# Mutating a nanobody against a PTS EIIA domain

A glutamate on one of the target's helices sat at the heart of this site, with a hydrophobic patch on one side and an exposed stretch of loop backbone on the other. The target was a PTS EIIA type-2 domain-containing protein from Trichococcus flocculiformis, and the binder was a 124-residue nanobody. All structures and binding changes here came from computation, with nothing measured.

Target sequence: MDTEVPVIKIDRLVSPDDLAQKIYAVEKDQYNIKYLTNENISYHLVNLKGQMGYFDYVEEIMSYLSRRYRLSEDILDRFVEKEERHTMIYENKVAFPHLTDPNINKLVFVLGNITMANRNDAFSLMLFLVTPEQISEQQERILMQVYDFVFKVINDTSLIDDLKKVDDVQGLIEMLEKRGTK

Starting nanobody: QVQLVESGGGLVQAGGSLRLSCAASRRISDHFAVAWFRQAPGKEREFVAKIIWDLGVTTYGDSVKGRFTISRDNAEYLVYLQMDSLKPEDTAVYYCAANVNIRFGRGPEDFDYWGQGTQVTVSS

The two are predicted to dock like this:
Amino acid sequence: MDTEVPVIKIDRLVSPDDLAQKIYAVEKDQYNIKYLTNENISYHLVNLKGQMGYFDYVEEIMSYLSRRYRLSEDILDRFVEKEERHTMIYENKVAFPHLTDPNINKLVFVLGNITMANRNDAFSLMLFLVTPEQISEQQERILMQVYDFVFKVINDTSLIDDLKKVDDVQGLIEMLEKRGTK
Amino acid sequence: QVQLVESGGGLVQAGGSLRLSCAASRRISDHFAVAWFRQAPGKEREFVAKIIWDLGVTTYGDSVKGRFTISRDNAEYLVYLQMDSLKPEDTAVYYCAANVNIRFGRGPEDFDYWGQGTQVTVSS
Repeated sequence: MDTEVPVIKIDRLVSPDDLAQKIYAVEKDQYNIKYLTNENISYHLVNLKGQMGYFDYVEEIMSYLSRRYRLSEDILDRFVEKEERHTMIYENKVAFPHLTDPNINKLVFVLGNITMANRNDAFSLMLFLVTPEQISEQQERILMQVYDFVFKVINDTSLIDDLKKVDDVQGLIEMLEKRGTK
Repeated sequence: QVQLVESGGGLVQAGGSLRLSCAASRRISDHFAVAWFRQAPGKEREFVAKIIWDLGVTTYGDSVKGRFTISRDNAEYLVYLQMDSLKPEDTAVYYCAANVNIRFGRGPEDFDYWGQGTQVTVSS
């Protein structure tokens, strides 16, 4: 379990919307923030390299998340079982793997960009979601925004293209807030 | 159309337990939510608990959190409400509700289908 998180000092309180932008960042890639979190949700940007299978990309995201969360040992098995009952790849070539985990206490939302995707791939974008098994009313409102956003993206190829250009988690959050509140 | 049938209501002493069941008439395998509401005489319908079927995630009203548990049986299209540590103020008609297009609100207006209700009476 990773118990140490870099802390960015916040000198004053700002509006609720600004607070989401000042959650502690723990990873930077030059001028881009790849990870932001607060008590209710964490947002992640992950570049998925290589030509891999769907299950391999999911496993890579779960490996990335395991550096920050103690995900249950059976999470990959539970994903495979759920996927086999009903695929979580949608017709506009977006994968939306989503499931619960008993060992997390906040929503975890990952934008996975498949940097080497070609036209024959089943998908080029992954929106990965893990939730606690039980959520608060505030987490439920955020989950609503996430689901509204995801299904707008699935149904709109221009939003898919916009997401593939996102290089900063704040850009992801801004897109989610604008489209998740309709 | 989805048809919902509740069962399991009855009379119970304070501190006791009951389990309510809700049977749905068809598959609920996509973005579908099932909730329990309750209504005491002279009061508005109150949100109790909800399960988002696809994800399996649950959420609860403040007055029942920690005492009630909503769960599901995917194979049988059943939703349960396990009610523990019952109090006289839990006395109400309990309703099962569902929507077939996911909506994340907790109001009655967010649900398309409703059961007939089952009476739960908690004596002191």

Numbering runs sequentially along each chain, with no antibody scheme. That glutamate, the target's Glu140, was held by the binder's Lys50, Thr59 and Arg106. The binder's CDR2 ran along the target loop from Glu133 to Ile135, while its Leu55 and Phe104 covered the patch around the target's Leu143 and Tyr147.

Mutated residues always belong to the binder, and the partners they touch belong to the target. Each variant was built from and compared with the baseline, meaning the best design up to that point.

## Gly56 to Arg, Thr58 to Asn, Arg106 to Leu

In CDR2, Gly56 grazed Thr100 and Glu133. Thr58 made backbone-to-backbone hydrogen bonds with Glu133 and Ile135, and its hydroxyl also bonded to the Glu133 backbone. In CDR3, Arg106 formed salt bridges with Glu137 and Glu140.

Predicted binding was far weaker, and the model could not place the variant reliably. Crowding at 56 or the missing charge at 106 may have contributed, but the mutations could not be separated.

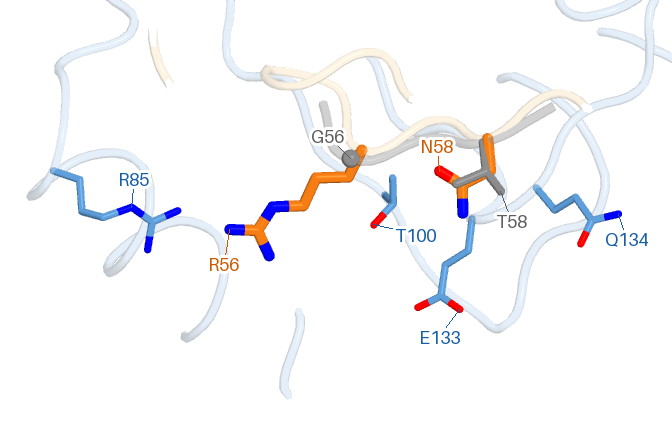
Gly56 to Arg and Thr58 to Asn laid onto the baseline's pose near the target's Thr100 and Glu133, with old side chains gray, new ones orange and target residues blue. Dashes in these pictures mark polar contacts in a single prediction; a bond that most other predictions lack is treated as absent in the text.

## Val57 to Ile, Thr58 to Ser

Val57 rested against Ile135, next to Thr58 and its bonds to the target loop. This pair was expected to reduce affinity.

Ile57 additionally reached Thr100 and Thr131, but Ser58 kept no stable contact, and the binder's Thr59 lost its bond to the Ile135 backbone. The extra packing apparently did not make up for a loosened loop pairing.

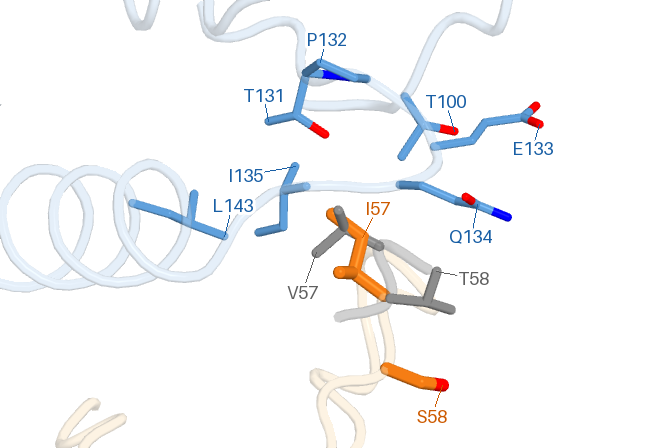
Val57 to Ile and Thr58 to Ser beside the target's Thr131, Glu133 and Ile135.

## Arg106 to Gly

This mutation removed the side chain that bridged Glu137 and Glu140. The result was a predicted loss.

Gly106 made no lasting contact, and the binder's Thr59 gave up its Ile135 backbone bond and its packing against Glu140. The arginine probably both offset the acidic pair and steadied its neighbours.

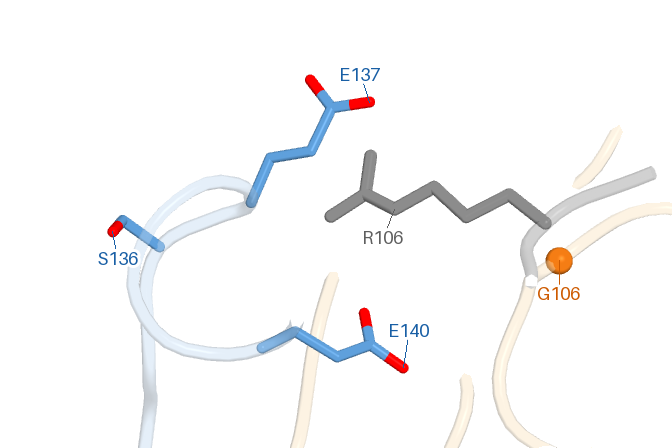
Arg106 to Gly with the target's Glu137 and Glu140.

## His31 to Phe, Val57 to Glu

His31 in CDR1 lay against Phe151, and Val57 against Ile135. By the model, this variant was much less likely to bind, and no dependable pose emerged.

A carboxylate between hydrophobic Ile135 and acidic Glu133 could be costly, although Glu57 was never tested alone.

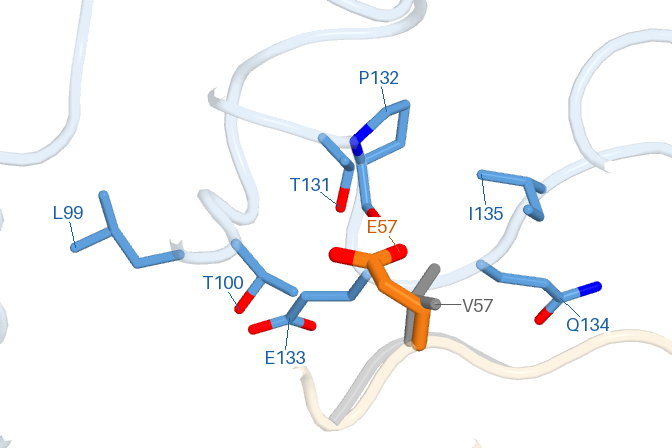
Val57 to Glu laid onto the baseline's pose, near the target's Thr131, Glu133 and Ile135.

## Phe104 to Leu, Arg106 to Lys

Phe104 in CDR3 covered Leu143, Met144 and Tyr147, while Arg106 paired with the glutamates. These mutations gave a large predicted loss and left the binding position uncertain.

Both look conservative on paper. However, leucine offers less surface than a phenyl ring, and lysine lacks the broad guanidinium group that readily spans neighbouring carboxylates. Either difference could have mattered.

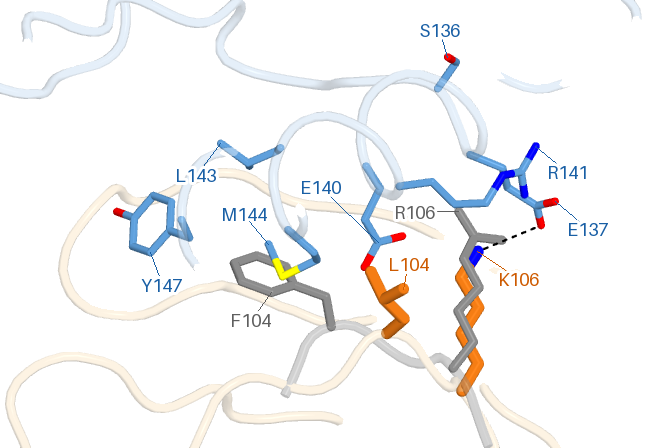
Phe104 to Leu and Arg106 to Lys by the target's Glu137, Glu140, Met144 and Tyr147.

## Thr58 to Ile

Here isoleucine replaced the threonine that held the target loop through both backbone and hydroxyl. It was expected to reduce affinity sharply.

Ile58 kept the backbone pairing with Glu133 and Ile135, but the hydroxyl bond disappeared, as did the bond from the binder's Thr59 to Ile135. A bulkier beta-branched side chain may have sat awkwardly here, though the contacts hardly explained so large a drop.

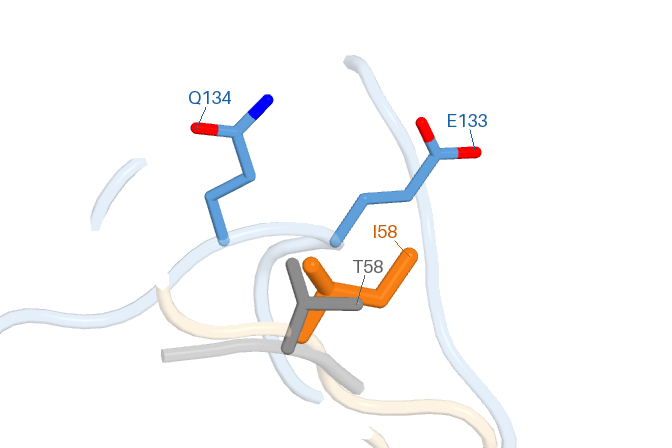
Thr58 to Ile next to the target's Glu133 and Gln134.

## Val57 to His, Thr58 to Met

Both residues lay along the target loop, with Val57 touching Ile135 and Thr58 bonded to the backbone. Predicted binding was much weaker.

The model found no convincing arrangement, so there were no new contacts to read. An imidazole ring may have fitted poorly in the valine's space, but that remained a guess.

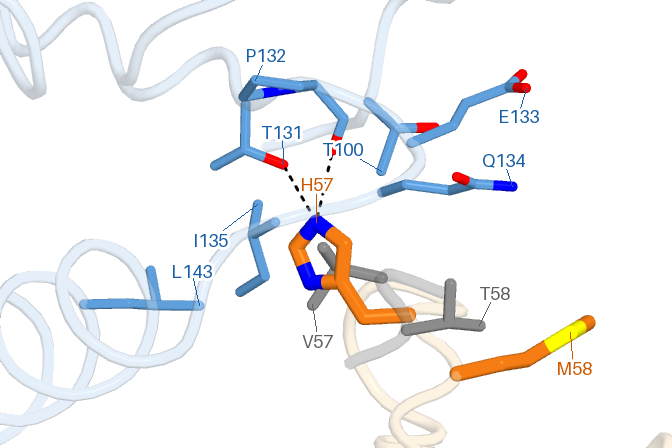
Val57 to His and Thr58 to Met near the target's Thr131, Glu133 and Ile135.

## Thr59 to Leu, Arg106 to Tyr

Thr59 in CDR2 hydrogen-bonded to Glu140 and the Ile135 backbone, and Arg106 supplied charge to Glu137 and Glu140. The model rated this variant less likely to bind.

Leu59 leaned on Ile135 and Glu140 without those bonds, while Tyr106 hydrogen-bonded to both glutamates. Neutral contacts were plausibly a poor trade for salt bridges and a backbone bond.

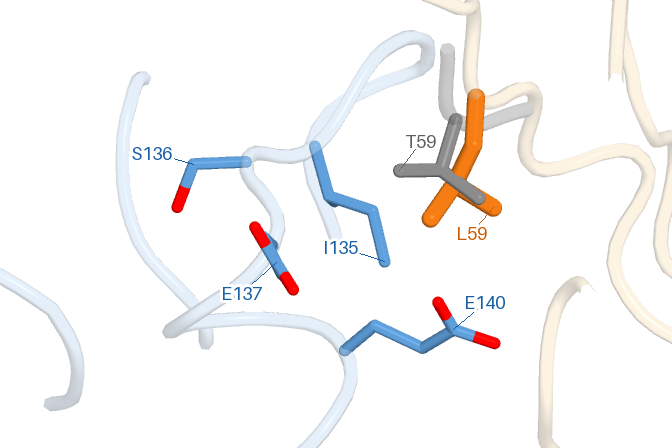
Thr59 to Leu with the target's Ile135 and Glu140.

## His31 to Phe, Thr58 to Leu

His31 touched Phe151, and Thr58 was bonded to the loop at Glu133 and Ile135. Together the mutations produced a predicted gain, and this variant became the baseline.

Phe31 had no consistent target contact, and Leu58 kept only the backbone pairing. The binder's Asp54 gained a hydrogen bond to Tyr147 but lost its Lys82 salt bridge. These contacts did not account for the gain, and neither mutation could be credited alone. Still, the hydroxyl at 58 was evidently dispensable in this setting.

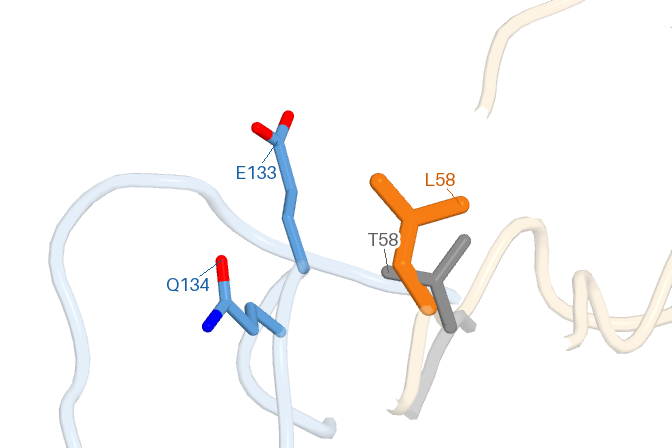
Thr58 to Leu beside the target's Glu133 and Gln134.

## Ile52 to Tyr

Ile52 in CDR2 only brushed Glu140 and Leu143. Tyrosine was expected to enhance affinity and was carried forward.

Tyr52 lay against Glu140 and hydrogen-bonded to it. The binder's Thr59 also settled against Ile135, while its Asp54 let go of Tyr147. The ring probably filled underused space while bringing a donor to the partly enclosed carboxylate.

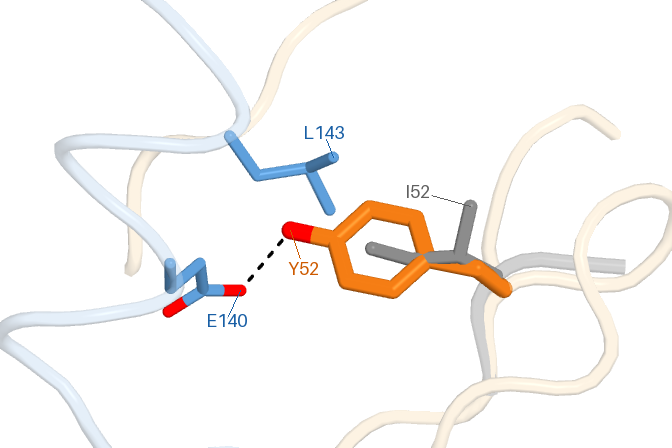
Ile52 to Tyr with the target's Glu140 and Leu143.

## Thr59 to Ile

In the new baseline, Thr59 touched Ile135 and hydrogen-bonded to its backbone. Predicted binding was weaker with isoleucine.

Ile59 contacted Ile135 and Glu140 but lacked the bond, and the binder's Arg106 lost its salt bridge to Glu137. Like the Leu59 variant, this suggested that the hydroxyl was worth more than added hydrophobic bulk.

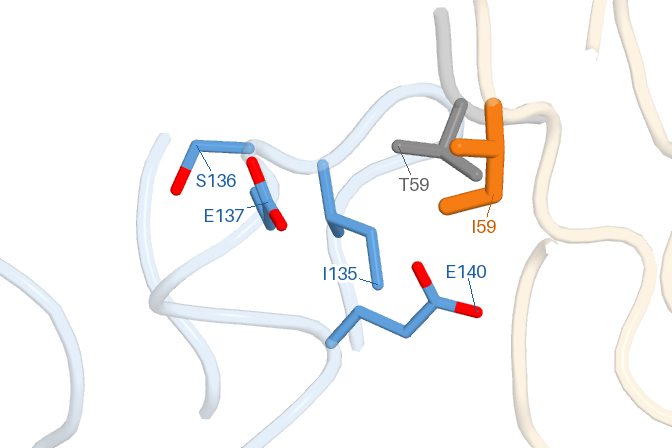
Thr59 to Ile among the target's Ile135, Glu137 and Glu140.

## Lys50 to His, Val57 to Ile, Leu58 to Arg

Lys50 in CDR2 formed a salt bridge with Glu140, Val57 touched Thr131 and Ile135, and Leu58 paired with the loop backbone. The combination brought a large predicted loss.

His50 offered Glu140 only a hydrogen bond, and Ile57 kept the valine's partners. Arg58 gained a salt bridge to Glu133, but both it and the binder's Thr59 lost their bonds to Ile135. The new ion pair seemingly could not offset a weaker hold on Glu140 and the loop.

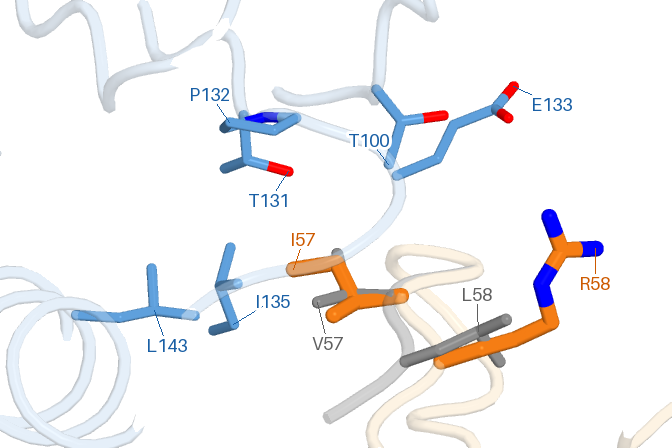
Val57 to Ile and Leu58 to Arg near the target's Thr131, Glu133 and Ile135.

## Trp53 to Val, Val57 to Thr, Leu58 to Thr

Trp53 in CDR2 had no persistent target contact, Val57 sat against Thr131 and Ile135, and Leu58 bonded through its backbone alone. By the model, this variant was more likely to bind, so it became the baseline.

Val53 likewise made no stable contact. Thr57 hydrogen-bonded to the backbone of Pro132 and Glu133, and the restored Thr58 regained its hydroxyl bond to Glu133. Threonine has roughly valine's shape, so it probably satisfied the loop's polar groups without crowding them. The share owed to each mutation was unknown.

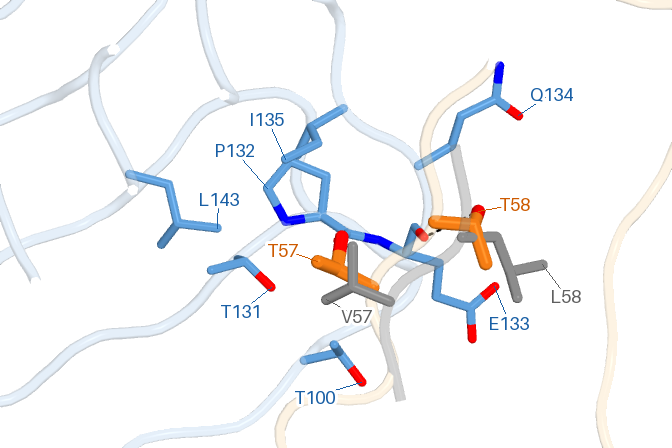
Val57 to Thr and Leu58 to Thr along the target's Pro132, Glu133 and Ile135.

## Thr58 to Met, Arg103 to Lys

Thr58 again held the loop by backbone and hydroxyl, while Arg103 in CDR3 had no regular partner. Predicted binding was essentially unchanged, and the baseline stayed.

Met58 preserved the backbone pairing and lay against Glu133, perhaps compensating for the missing hydroxyl. Lys103 did not engage the target.

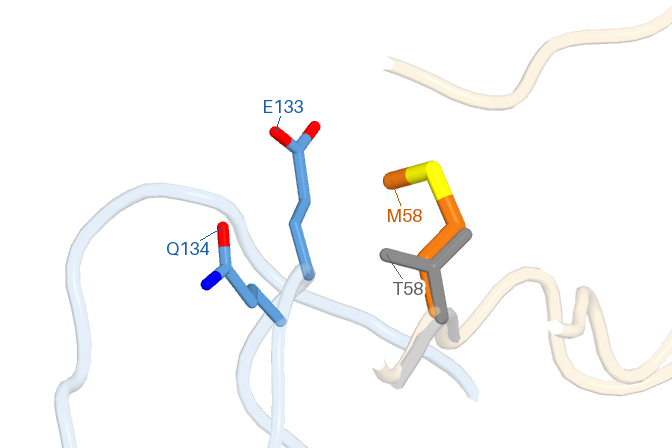
Thr58 to Met beside the target's Glu133 and Gln134.

## Asn101 to Arg

Asn101 in CDR3 made no sustained contact with the target. Arginine was expected to leave affinity about the same and was not kept.

Arg101 found no steady partner either, which probably explained why the added charge made so little difference.

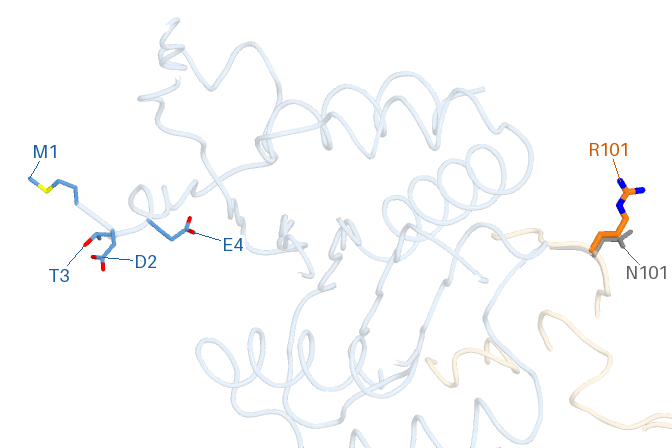
Asn101 to Arg with the target's N-terminal residues Met1 to Glu4.

## Phe32 to Met, Ile102 to Leu, Phe104 to Ile

Phe32 in CDR1 skimmed Tyr147. In CDR3, Ile102 now touched Phe151, and Phe104 covered Leu143, Met144 and Tyr147. This set was a predicted loss and was dropped.

Met32 had no lasting contact, Leu102 shifted to Met144, Tyr147 and Asp148, and Ile104 reached only Met144. New packing elsewhere, including the binder's Leu55 against Tyr147, apparently did not compensate. Both variants lacking Phe104 fared worse, which suggested a role for its ring, although neither isolated it.

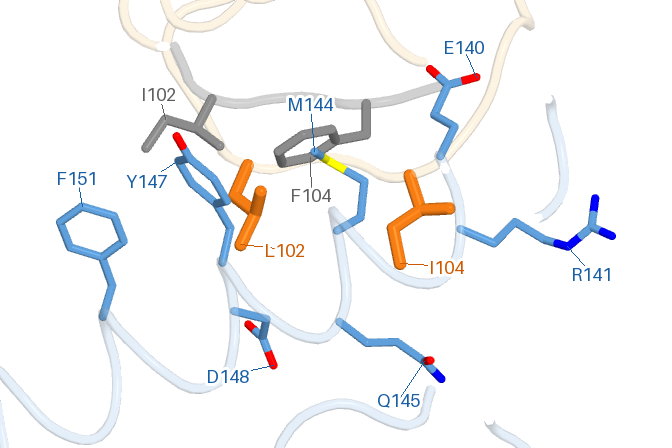
Ile102 to Leu and Phe104 to Ile against the target's Met144, Tyr147 and Phe151.

## The resulting design

The best design overall came from the Trp53 to Val, Val57 to Thr and Leu58 to Thr variant. Relative to the start, it carried His31 to Phe, Ile52 to Tyr, Trp53 to Val and Val57 to Thr. Its predicted binding was far stronger, and its interface was modelled with confidence.

Final nanobody: QVQLVESGGGLVQAGGSLRLSCAASRRISDFFAVAWFRQAPGKEREFVAKIYVDLGTTTYGDSVKGRFTISRDNAEYLVYLQMDSLKPEDTAVYYCAANVNIRFGRGPEDFDYWGQGTQVTVSS

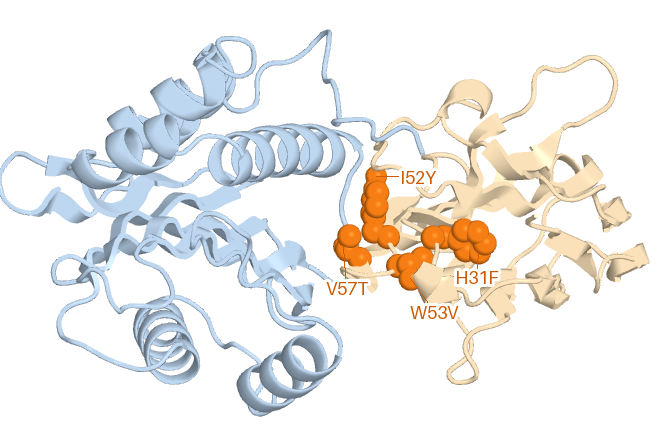
The whole final complex, with the target pale blue, the binder pale orange and side chains that differ from the start as orange spheres.

## What this target wants from a binder

At the target's Glu140, the predictions favored positive charges and hydrogen-bond donors: the binder's Lys50, Tyr52 and Arg106, the last also reaching Glu137. Tyr52 was the one gain traced to a single mutation.

Along the target loop from Pro132 to Ile135, they favored intact backbone pairing and small hydroxyl side chains, with threonine at binder positions 57, 58 and 59. Position 58 depended on context, since leucine and methionine each appeared in a variant that held up, whereas isoleucine alone did badly.

The target's hydrophobic surface, including Leu143, Met144, Tyr147 and Phe151, was covered by the binder's Leu55, Ile102 and Phe104, with an aromatic ring apparently preferred at 104. The binder's Asp54 met the target's Lys82 and His98, but neither it nor Leu55 was varied.

The predictions argued against removing Arg106, making position 59 hydrophobic or putting isoleucine at 58. On less direct evidence, they also disfavored replacing Lys50, shrinking Phe104 and placing larger or charged side chains at 56 and 57.